Mutating an antibody Fv against V-type ATP synthase subunit F

The starting design was an antibody Fv that sat across a largely hydrophobic strand of V-type ATP synthase subunit F, reaching the neighbouring helices and loops. All structures and binding outcomes here were predicted by computation, and none was measured.

Target sequence: MSDHYKIAVLGDQDSVLGFKALGLDVFPAETVEEGRETLHRLARESYAIVYLTEQLAQGLAPEIARYKDDLTPAIILIPGKSGSLGIGMDNVKKSVERAVGADIL

Starting Fv: VH: EVQLLESGGGLVQPGGSLRLTCATSGFTFSDYIMSWVRQAPGKGLEWVSSYDNGLDIEYYADSVKGRFTISRDNSKSTLSLHMNSLRAEDSALYFCAKLGDPYLPSFAADSWGQGTLVTVSS VL: DIQMTQSPSTLSASVGDRVTITCRASQSVGIFLAWYQQKPGKAPKLLIYTISNLQSGVPSRFSGSGSGTEFTLTISSLQPDDFATYYCQHANPKPSTFGQGTKVEIK

A model of the two together, with the target as the first chain:
């Protein structure tokens, strides 16, 4: 039986939509309130990894801290489309694409 | 090309303090999670503390919580471990370790220093 | 905390032998399972990350497998350079735990 292993991308739609083609579960959230609700849901659903845009994370420090000592999720910040002129996101997508190709993700 | 060099170990009395430092080069320090891992003489590896540069979050093993503080100086590319209230069971070789690419995530330590020895004796 | 238990604690083997080391986690660790090799007086060296992916520069005689709570490291044909202690790890930036180690000795 295959292991249950789920990966989410949480952030504004423009930043996250492109990850769907890589087989990741994409969760658009445009406000801190939407992001908070979604992050708690992802934790309850035992997502192993949550890629979270830096912009949304600025408002979610208490929620990130709440999951600090839990086994899952492992929260990894990503720069988002509006950060670093999009260059950082291209690099993240390339790394995730390599990980998917290597059957890591 | 990745280099990690620990220093600051030595002989200390129980209840004493030490500050370990890990000098790093060959990678962008602020992009990676860093860890301290220790090994008592003749024993296995024990994770001590990690610093997630991305989230700016510190993690500690239960055995050291409240006594040890991990920190970093991004301008000098250094990791530190401030150890207070030292006990005999803290005697070990302390390794600095760098975790792998956060976006190809494994959370495994792909580079290690040679370690710095801490001896706590009464 | 997740407890990682290795077996056996010590293993005697000859050059050319197939060696298998088992690591059991007290709860599921997903893909976050790594294997390290350590020789006396040296730092650990990463062999395998995410259960089965070889670190760059590691010989192909090393392989990893498993899922959920049970994992194995296999050395298909033991070489003189492989006499060492091996550790599994729940490789997570949060509470990160190692197995107690398996020493592979010359028979």
């Amino acid at each position: 039986m295959s292991d249950h292993y789920k990966i989410a991308v949480l952030g504004d739609q423009d930043s996250v939509l492109g990850f769907k083609a890589l087989g990741l579960d994409v969760f658009p959230a445009e406000t801190v309130e939407e992001g908070r609700e979604t992050l708690h849901r992802l934790a309850r659903e035992s997502y192993a990894i949550v890629y979270l845009t830096e912009q949304l994370a600025q408002g979610l420090a208490p929620e990130i801290a709440r999951y600090k000592d839990d086994l899952t999720p492992a929260i990894i910040l990503i720069p988002g489309k509006s950060g670093s002129l999009g260059i950082g996101m291209d690099n993240v997508k390339k790394s995730v694409e390599r990980a998917v190709g290597a059957d890591i993700l | 090309e990745v280099q990690l060099l620990e220093s600051g170990g030595g002989l200390v009395q129980p209840g004493g303090s030490l500050r370990l430092t890990c000098a790093t080069s060959g990678f962008t320090f602020s992009d990676y999670i860093m860890s301290w891992v220790r090994q008592a003489p003749g024993k296995g590896l024990e994770w001590v503390s990690s610093y997630d540069n991305g989230l700016d979050i510190e993690y500690y093993a239960d055995s050291v919580k409240g006594r040890f503080t991990i920190s970093r100086d991004n301008s000098k590319s250094t990791l530190s471990l401030h150890m207070n209230s030292l006990r005999a069971e803290d005697s070990a070789l302390y390794f600095c370790a760098k975790l792998g690419d956060p976006y190809l995530p494994s959370f495994a330590a792909d580079s290690w220093g040679q370690g710095t020895l801490v001896t706590v004796s009464s | 905390d997740i407890q990682m238990t290795q077996s056996p604690s010590t293993l005697s083997a000859s050059v050319g032998d197939r060696v298998t080391i088992t690591c059991r986690a007290s709860q599921s660790v997903g893909i976050f399972l790594a294997w390290y090799q350590q020789k006396p007086g040296k730092a650990p060296k990463l062999l395998i990350y995410t259960i089965s992916n070889l670190q760059s520069g590691v010989p192909s005689r090393f392989s990893g497998s498993g899922s959920g709570t049970e994992f194995t490291l296999t050395i298909s044909s033991l070489q003189p350079d492989d006499f060492a202690t091996y550790y599994c790890q729940h490789a997570n930036p949060k509470p990160s735990t190692f197995g107690q180690g398996t020493k592979v000795e010359i028979k």

Numbering is sequential along each chain, not an antibody scheme. H: and L: mark the binder's heavy and light chains; unprefixed residues belong to the target.

CDR-H3 covered the strand around Ile76 and the helix carrying Ser95 and Arg98. CDR-H2 met Lys68, Ile75 and Leu77, while the light chain touched Tyr5, Ile49, Ile104 and the loop around Asp70. Each mutant was built on and compared with the template, meaning the best design so far.

1. In the H:p.Tyr103Leu + L:p.Thr50Asp mutant, the predicted hold on the target was much weaker. H:Tyr103 in CDR-H3 had packed against Ile76, Ile78 and Val92 and hydrogen-bonded to the Leu77 backbone; L:Thr50 in CDR-L2 had touched Ile104. No reliable pose emerged. Losing the ring and putting charge beside a hydrophobic residue were both plausible costs.

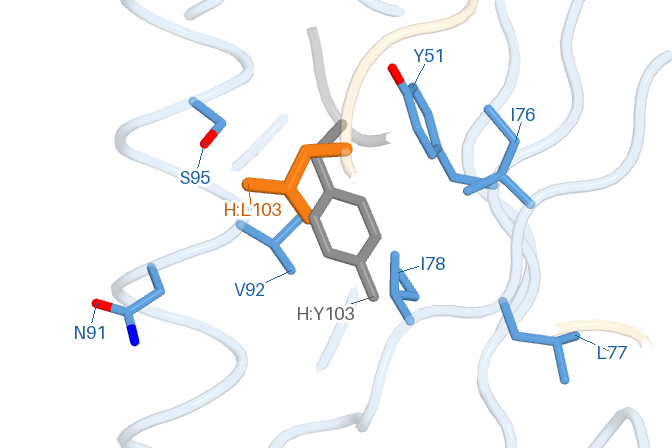
H:p.Tyr103Leu overlaid on the earlier pose near Ile76, Ile78 and Val92, with the old side chain gray, the new one orange and target residues blue. The close-ups each come from a single predicted structure, whose polar contacts are dashed; a bond that most other predictions lack is treated as absent in the text.

2. With H:p.Tyr103Val + L:p.Lys94Ile, predicted binding weakened sharply, and the model could not place the Fv with confidence. L:Lys94 in CDR-L3 had hydrogen-bonded to the backbones of Tyr67, Asp70 and Pro73, which an isoleucine side chain cannot do. Valine also offered far less surface than tyrosine.

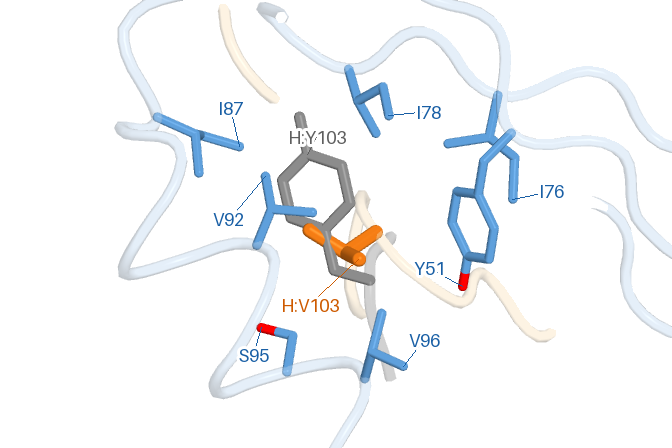
H:p.Tyr103Val near Ile76, Ile78 and Val92.

3. Bottom line on H:p.Glu58Tyr + H:p.Phe107Ile: poorer predicted binding. H:Glu58 had bonded to Lys68 through its own backbone, and H:Phe107 had covered Ala74 and Ile76. Isoleucine may have covered that strand less well, but the pose was too uncertain to tell.

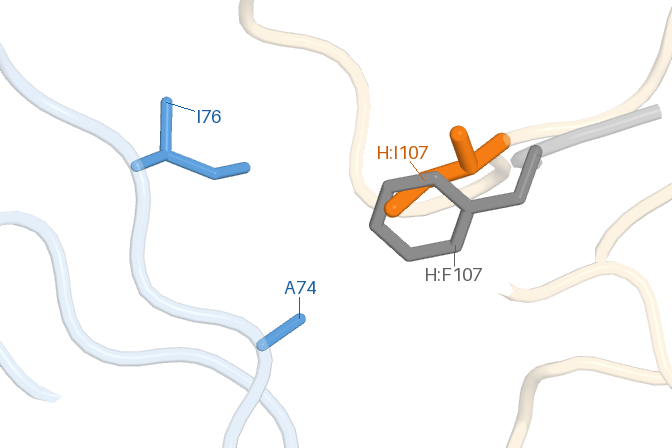
H:p.Phe107Ile beside Ala74 and Ile76.

4. Let's talk about H:p.Gly54Leu + L:p.Gly30Leu. The pair helped predicted binding and became the template. Both glycines had offered little contact. Now H:Leu54 in CDR-H2 rested on Leu77, and L:Leu30 in CDR-L1 on Tyr5 and Leu71. The added hydrophobic burial apparently outweighed L:Ile2 leaving Leu71 and L:Phe32 leaving Ile49.

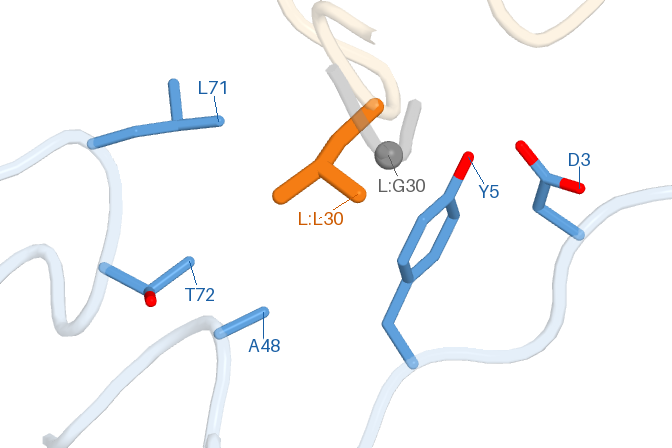
L:p.Gly30Leu near Tyr5 and Leu71.

5. H:p.Asp52Tyr + L:p.Pro95Arg, compared with the template, produced looser predicted binding. H:Tyr52 bonded to the Ile75 and Leu77 backbones, where aspartate had made no lasting contact. L:Arg95 formed a salt bridge and hydrogen bond with Asp69, which proline had only grazed. However, L:Leu30 lost Tyr5 and Leu71, and H:Leu104 lost Ile104, perhaps cancelling those gains.

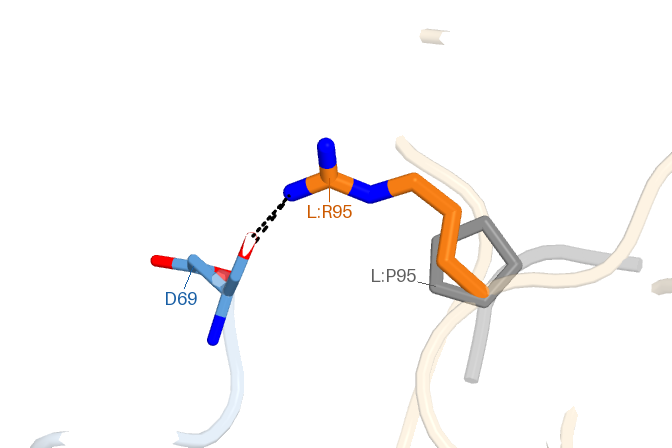
L:p.Pro95Arg beside Asp69.

6. In the H:p.Leu55Arg + H:p.Pro102Ser mutant, the modelled grip was far weaker, with no dependable pose. H:Leu55 had nestled among Ile64, Ile75 and Leu77, an unfriendly place for a charge. H:Pro102 had only brushed Ile76, but may have stiffened CDR-H3.

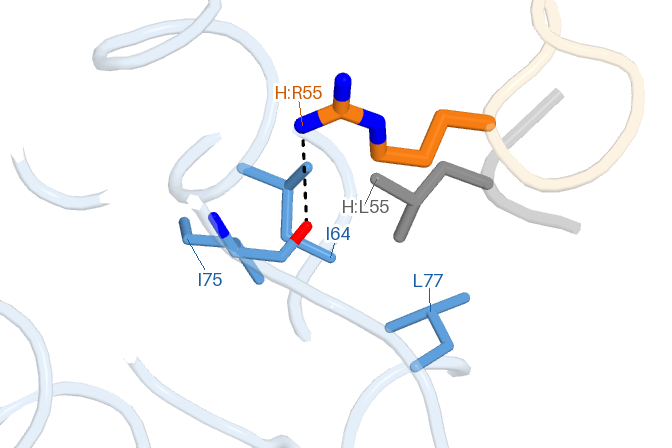
H:p.Leu55Arg among Ile64, Ile75 and Leu77.

7. With H:p.Asp101Leu + L:p.Thr50Tyr, predicted binding fell steeply and the docking became uncertain. Leucine could replace neither the salt bridge from H:Asp101 to Arg98 nor its hydrogen bond to Ser95. Tyrosine may also have crowded Ile104, where L:Thr50 had packed.

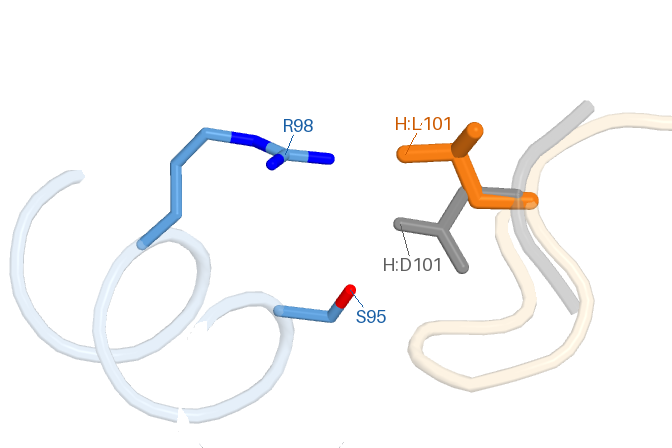
H:p.Asp101Leu overlaid on the earlier pose beside Ser95 and Arg98.

8. Bottom line on H:p.Ile57Pro + L:p.Lys94Asp: much poorer predicted binding, without a trustworthy pose. Aspartate put negative charge where L:Lys94 had bonded to backbone carbonyls, close to Asp69 and Asp70, so repulsion was likely. Proline could also have distorted CDR-H2, where H:Ile57 had leaned on Lys68.

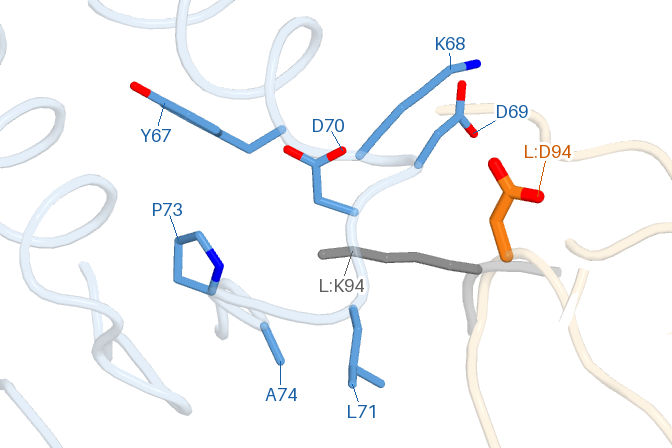
L:p.Lys94Asp overlaid on the earlier pose near Tyr67, Asp69, Asp70 and Pro73.

9. Let's talk about H:p.Pro102Asn + H:p.Tyr103Leu. They hurt predicted binding badly, though the pose was uncertain. H:Asn102 appeared to gain packing on Ile76, but H:Leu103 merely skimmed Ile78 and Val92, which the template's tyrosine had packed against. H:Asp101 also lost Ser95 and Arg98, suggesting a wider disturbance of the loop.

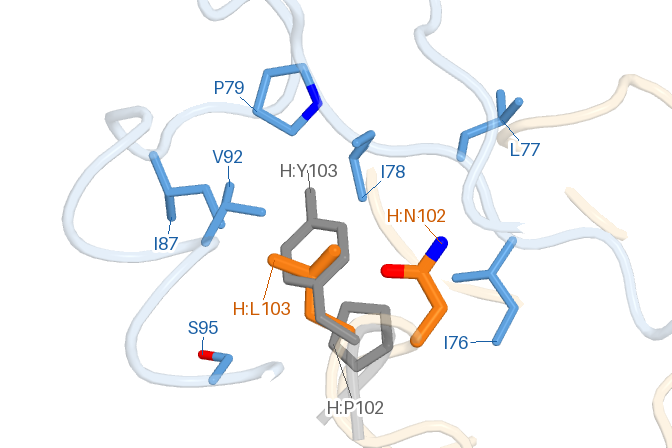
H:p.Tyr103Leu + H:p.Pro102Asn near Ile76, Ile78 and Val92.

10. H:p.Tyr103Val + L:p.Pro95Lys, set against the template, gave looser predicted binding. H:Val103 kept the main-chain hydrogen bond to Tyr51 but packed on Ser95 instead of Ile78 and Val92, probably for lack of reach. L:Lys95 only brushed Leu71 and made no salt bridge to Asp69.

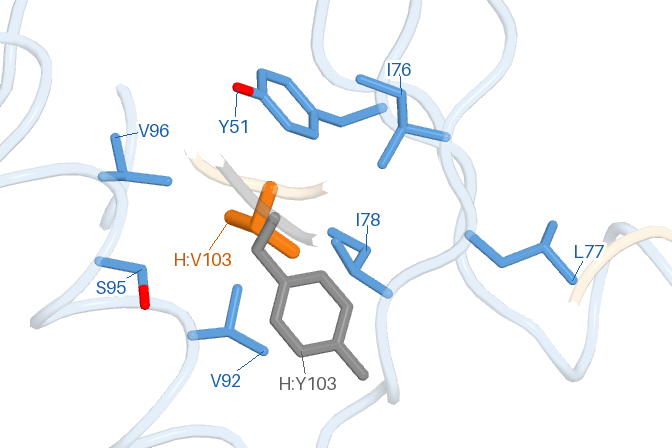
H:p.Tyr103Val near Tyr51, Ile78, Val92 and Ser95.

11. In the H:p.Tyr103Met + L:p.Leu30Glu mutant, the computed hold was much weaker. Methionine reached Ile78, Pro79 and Val92 but lost the bond to Tyr51. L:Glu30 stayed on Tyr5 and traded Leu71 for Ala48 and Thr72, possibly at the cost of burying charge. Elsewhere, CDR-H3 lost its hydrogen bond to Ser95 and its packing on Ile104 and Leu105.

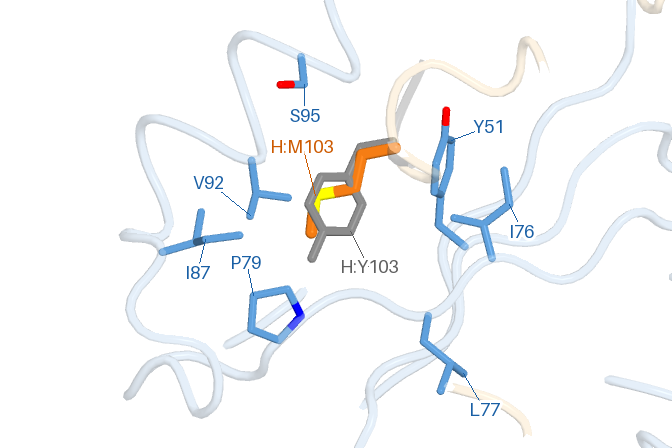
H:p.Tyr103Met near Tyr51, Pro79 and Val92.

12. With L:p.Pro93Tyr + L:p.Pro95Arg, predicted binding improved, and both mutations entered the template. These CDR-L3 prolines had made little contact. L:Tyr93 packed on Ala74 and bonded to the Ile75 backbone, while L:Arg95 bonded to the Asp69 backbone and lay against Leu71. L:His90 and L:Asn92 also met Leu71 as L:Leu30 left it. Since the same arginine had featured in unsuccessful mutant 5, its surroundings seemed to matter.

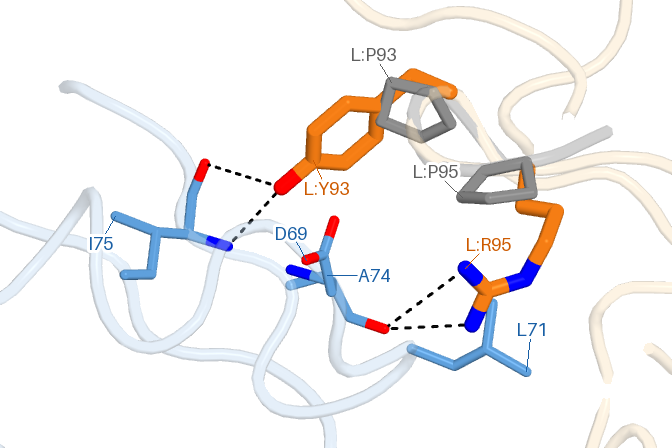
L:p.Pro93Tyr + L:p.Pro95Arg near Asp69, Leu71, Ala74 and Ile75.

13. Bottom line on H:p.Asp52Tyr + L:p.Ile31Leu: improved predicted binding, and a new template. H:Tyr52 again bonded to the Ile75 and Leu77 backbones, presumably reaching a strand edge that aspartate could not. L:Leu31 in CDR-L1 kept Tyr5 and exchanged Ile104 for Ile49. Unlike in mutant 5, H:Tyr52 now had L:Tyr93 on the same strand, though any cooperation remained an inference.

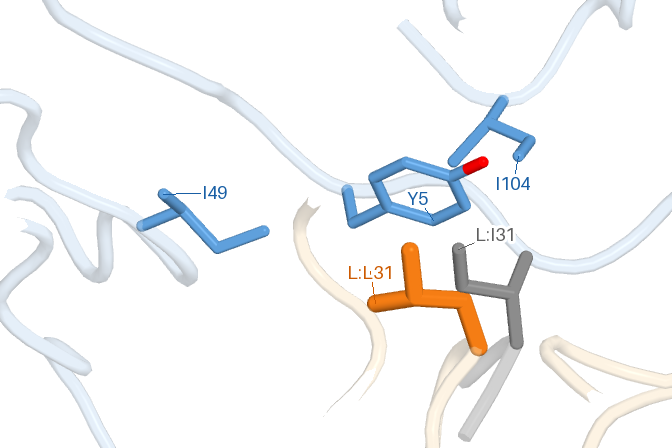
L:p.Ile31Leu near Tyr5, Ile49 and Ile104.

14. Let's talk about H:p.Tyr52Asp + L:p.Tyr93Pro. These reversions greatly hurt predicted binding. Neither restored residue made steady contact, so their predecessors' bonds to Ile75 and Leu77 and packing on Ala74 vanished. H:Leu54 also slipped off Leu77. That supported the tyrosines as a pair, without dividing the credit.

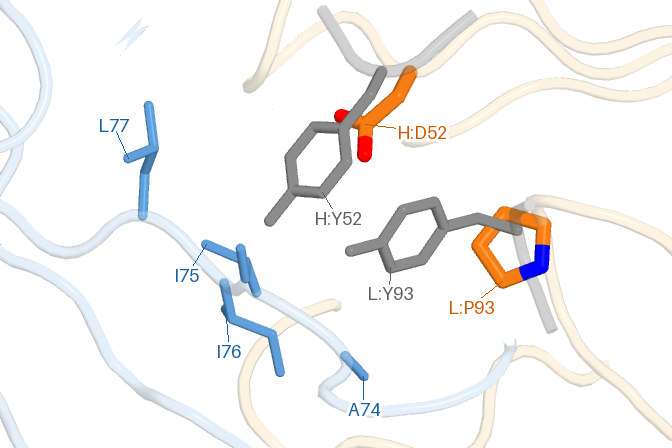
H:p.Tyr52Asp + L:p.Tyr93Pro along Ala74, Ile75, Ile76 and Leu77.

15. L:p.Leu31Phe + L:p.Tyr93Thr, relative to the template, produced far looser predicted binding. L:Phe31 kept Tyr5 and Ile49 and added Ile104, but L:Thr93 hardly reached Ala74 or Ile75, and CDR-H2 lost packing on Ile75 and Lys68. Threonine was probably too short to deliver its hydroxyl, although the bulkier phenylalanine could also have shifted the fit.

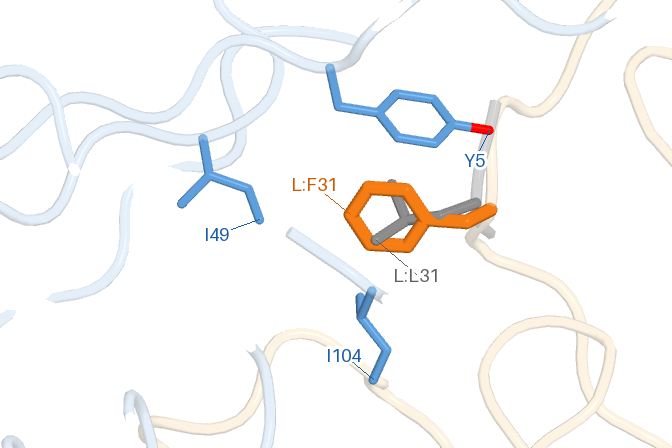
L:p.Leu31Phe near Tyr5, Ile49 and Ile104.

16. In the H:p.Leu104Met + L:p.Arg95Ser mutant, the predicted hold was weaker. H:Met104 kept Ala99 but lost the leucine's contact with Ser95. L:Ser95 gave up both the Asp69 backbone bond and the Leu71 packing, likely because it lacked arginine's length.

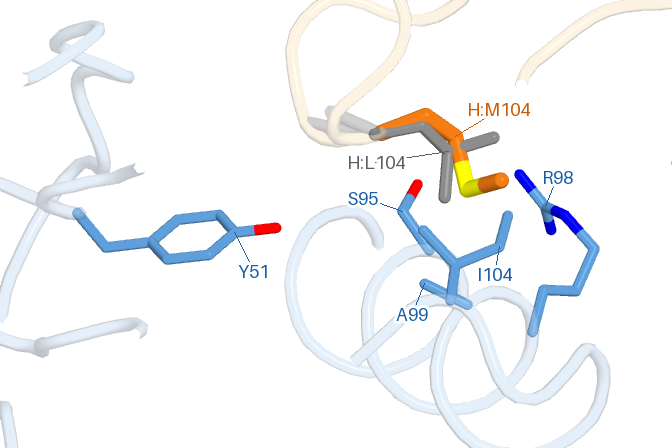
H:p.Leu104Met near Ser95 and Ala99.

17. With H:p.Leu104Ile + L:p.Tyr49Ile, predicted binding held about steady, and the template was retained. H:Ile104 only grazed Ser95 and Ala99, where leucine had packed, while framework residue L:Ile49 was as marginal against Ile104 as tyrosine had been. The leucine's packing was apparently dispensable here.

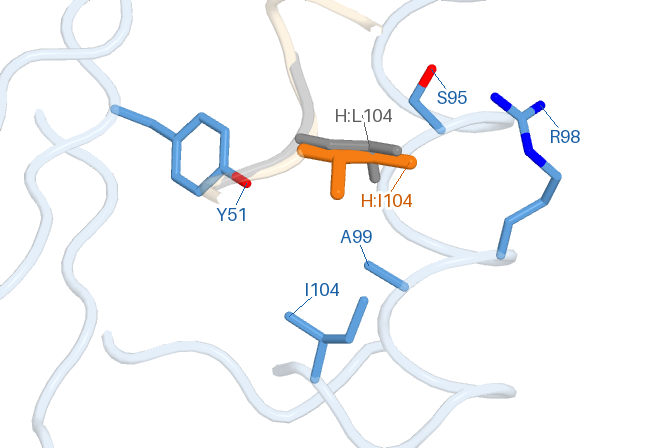
H:p.Leu104Ile near Ser95, Arg98, Ala99 and Ile104.

The best design overall was mutant 13, carrying H:p.Asp52Tyr + H:p.Gly54Leu + L:p.Gly30Leu + L:p.Ile31Leu + L:p.Pro93Tyr + L:p.Pro95Arg. It was predicted to bind far better than the start, with a confidently modelled interface.

Final Fv: VH: EVQLLESGGGLVQPGGSLRLTCATSGFTFSDYIMSWVRQAPGKGLEWVSSYYNLLDIEYYADSVKGRFTISRDNSKSTLSLHMNSLRAEDSALYFCAKLGDPYLPSFAADSWGQGTLVTVSS VL: DIQMTQSPSTLSASVGDRVTITCRASQSVLLFLAWYQQKPGKAPKLLIYTISNLQSGVPSRFSGSGSGTEFTLTISSLQPDDFATYYCQHANYKRSTFGQGTKVEIK

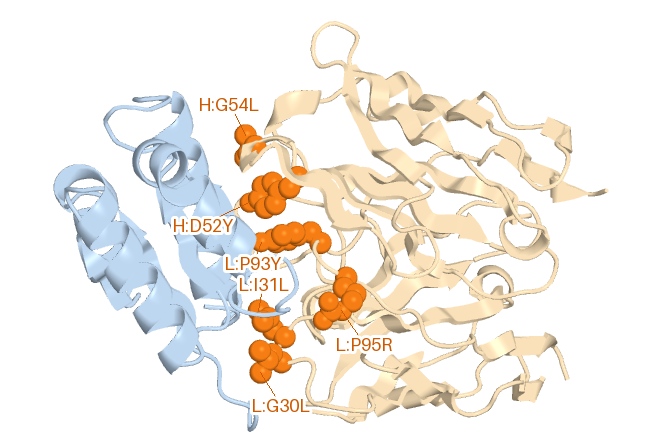
The final complex, with the target pale blue, the binder pale orange and the side chains that differ from the start as orange spheres.

So what did this target want? Mutations always came in pairs, so single-position preferences remained inferences. The predictions favored covering the Ala74 to Ile78 strand with hydrophobic side chains while hydrogen-bonding to its backbone. H:Tyr52 and L:Tyr93 supplied the bonds, and H:Leu54, H:Leu55 and H:Phe107 added packing. H:Tyr103 reached Ile78 and Val92, and every mutant replacing it fared worse. Leucines at L:30 and L:31 suited the patch around Tyr5 and Ile49.

At the polar edges, the predictions favored acidic H:Asp101 facing Ser95 and Arg98, and long, basic L:Lys94 and L:Arg95 facing the backbone from Tyr67 to Pro73. They disfavored shortening the key aromatics, putting charge on hydrophobic patches, placing an acid beside Asp69 and Asp70, and gaining polar contacts at the expense of existing packing.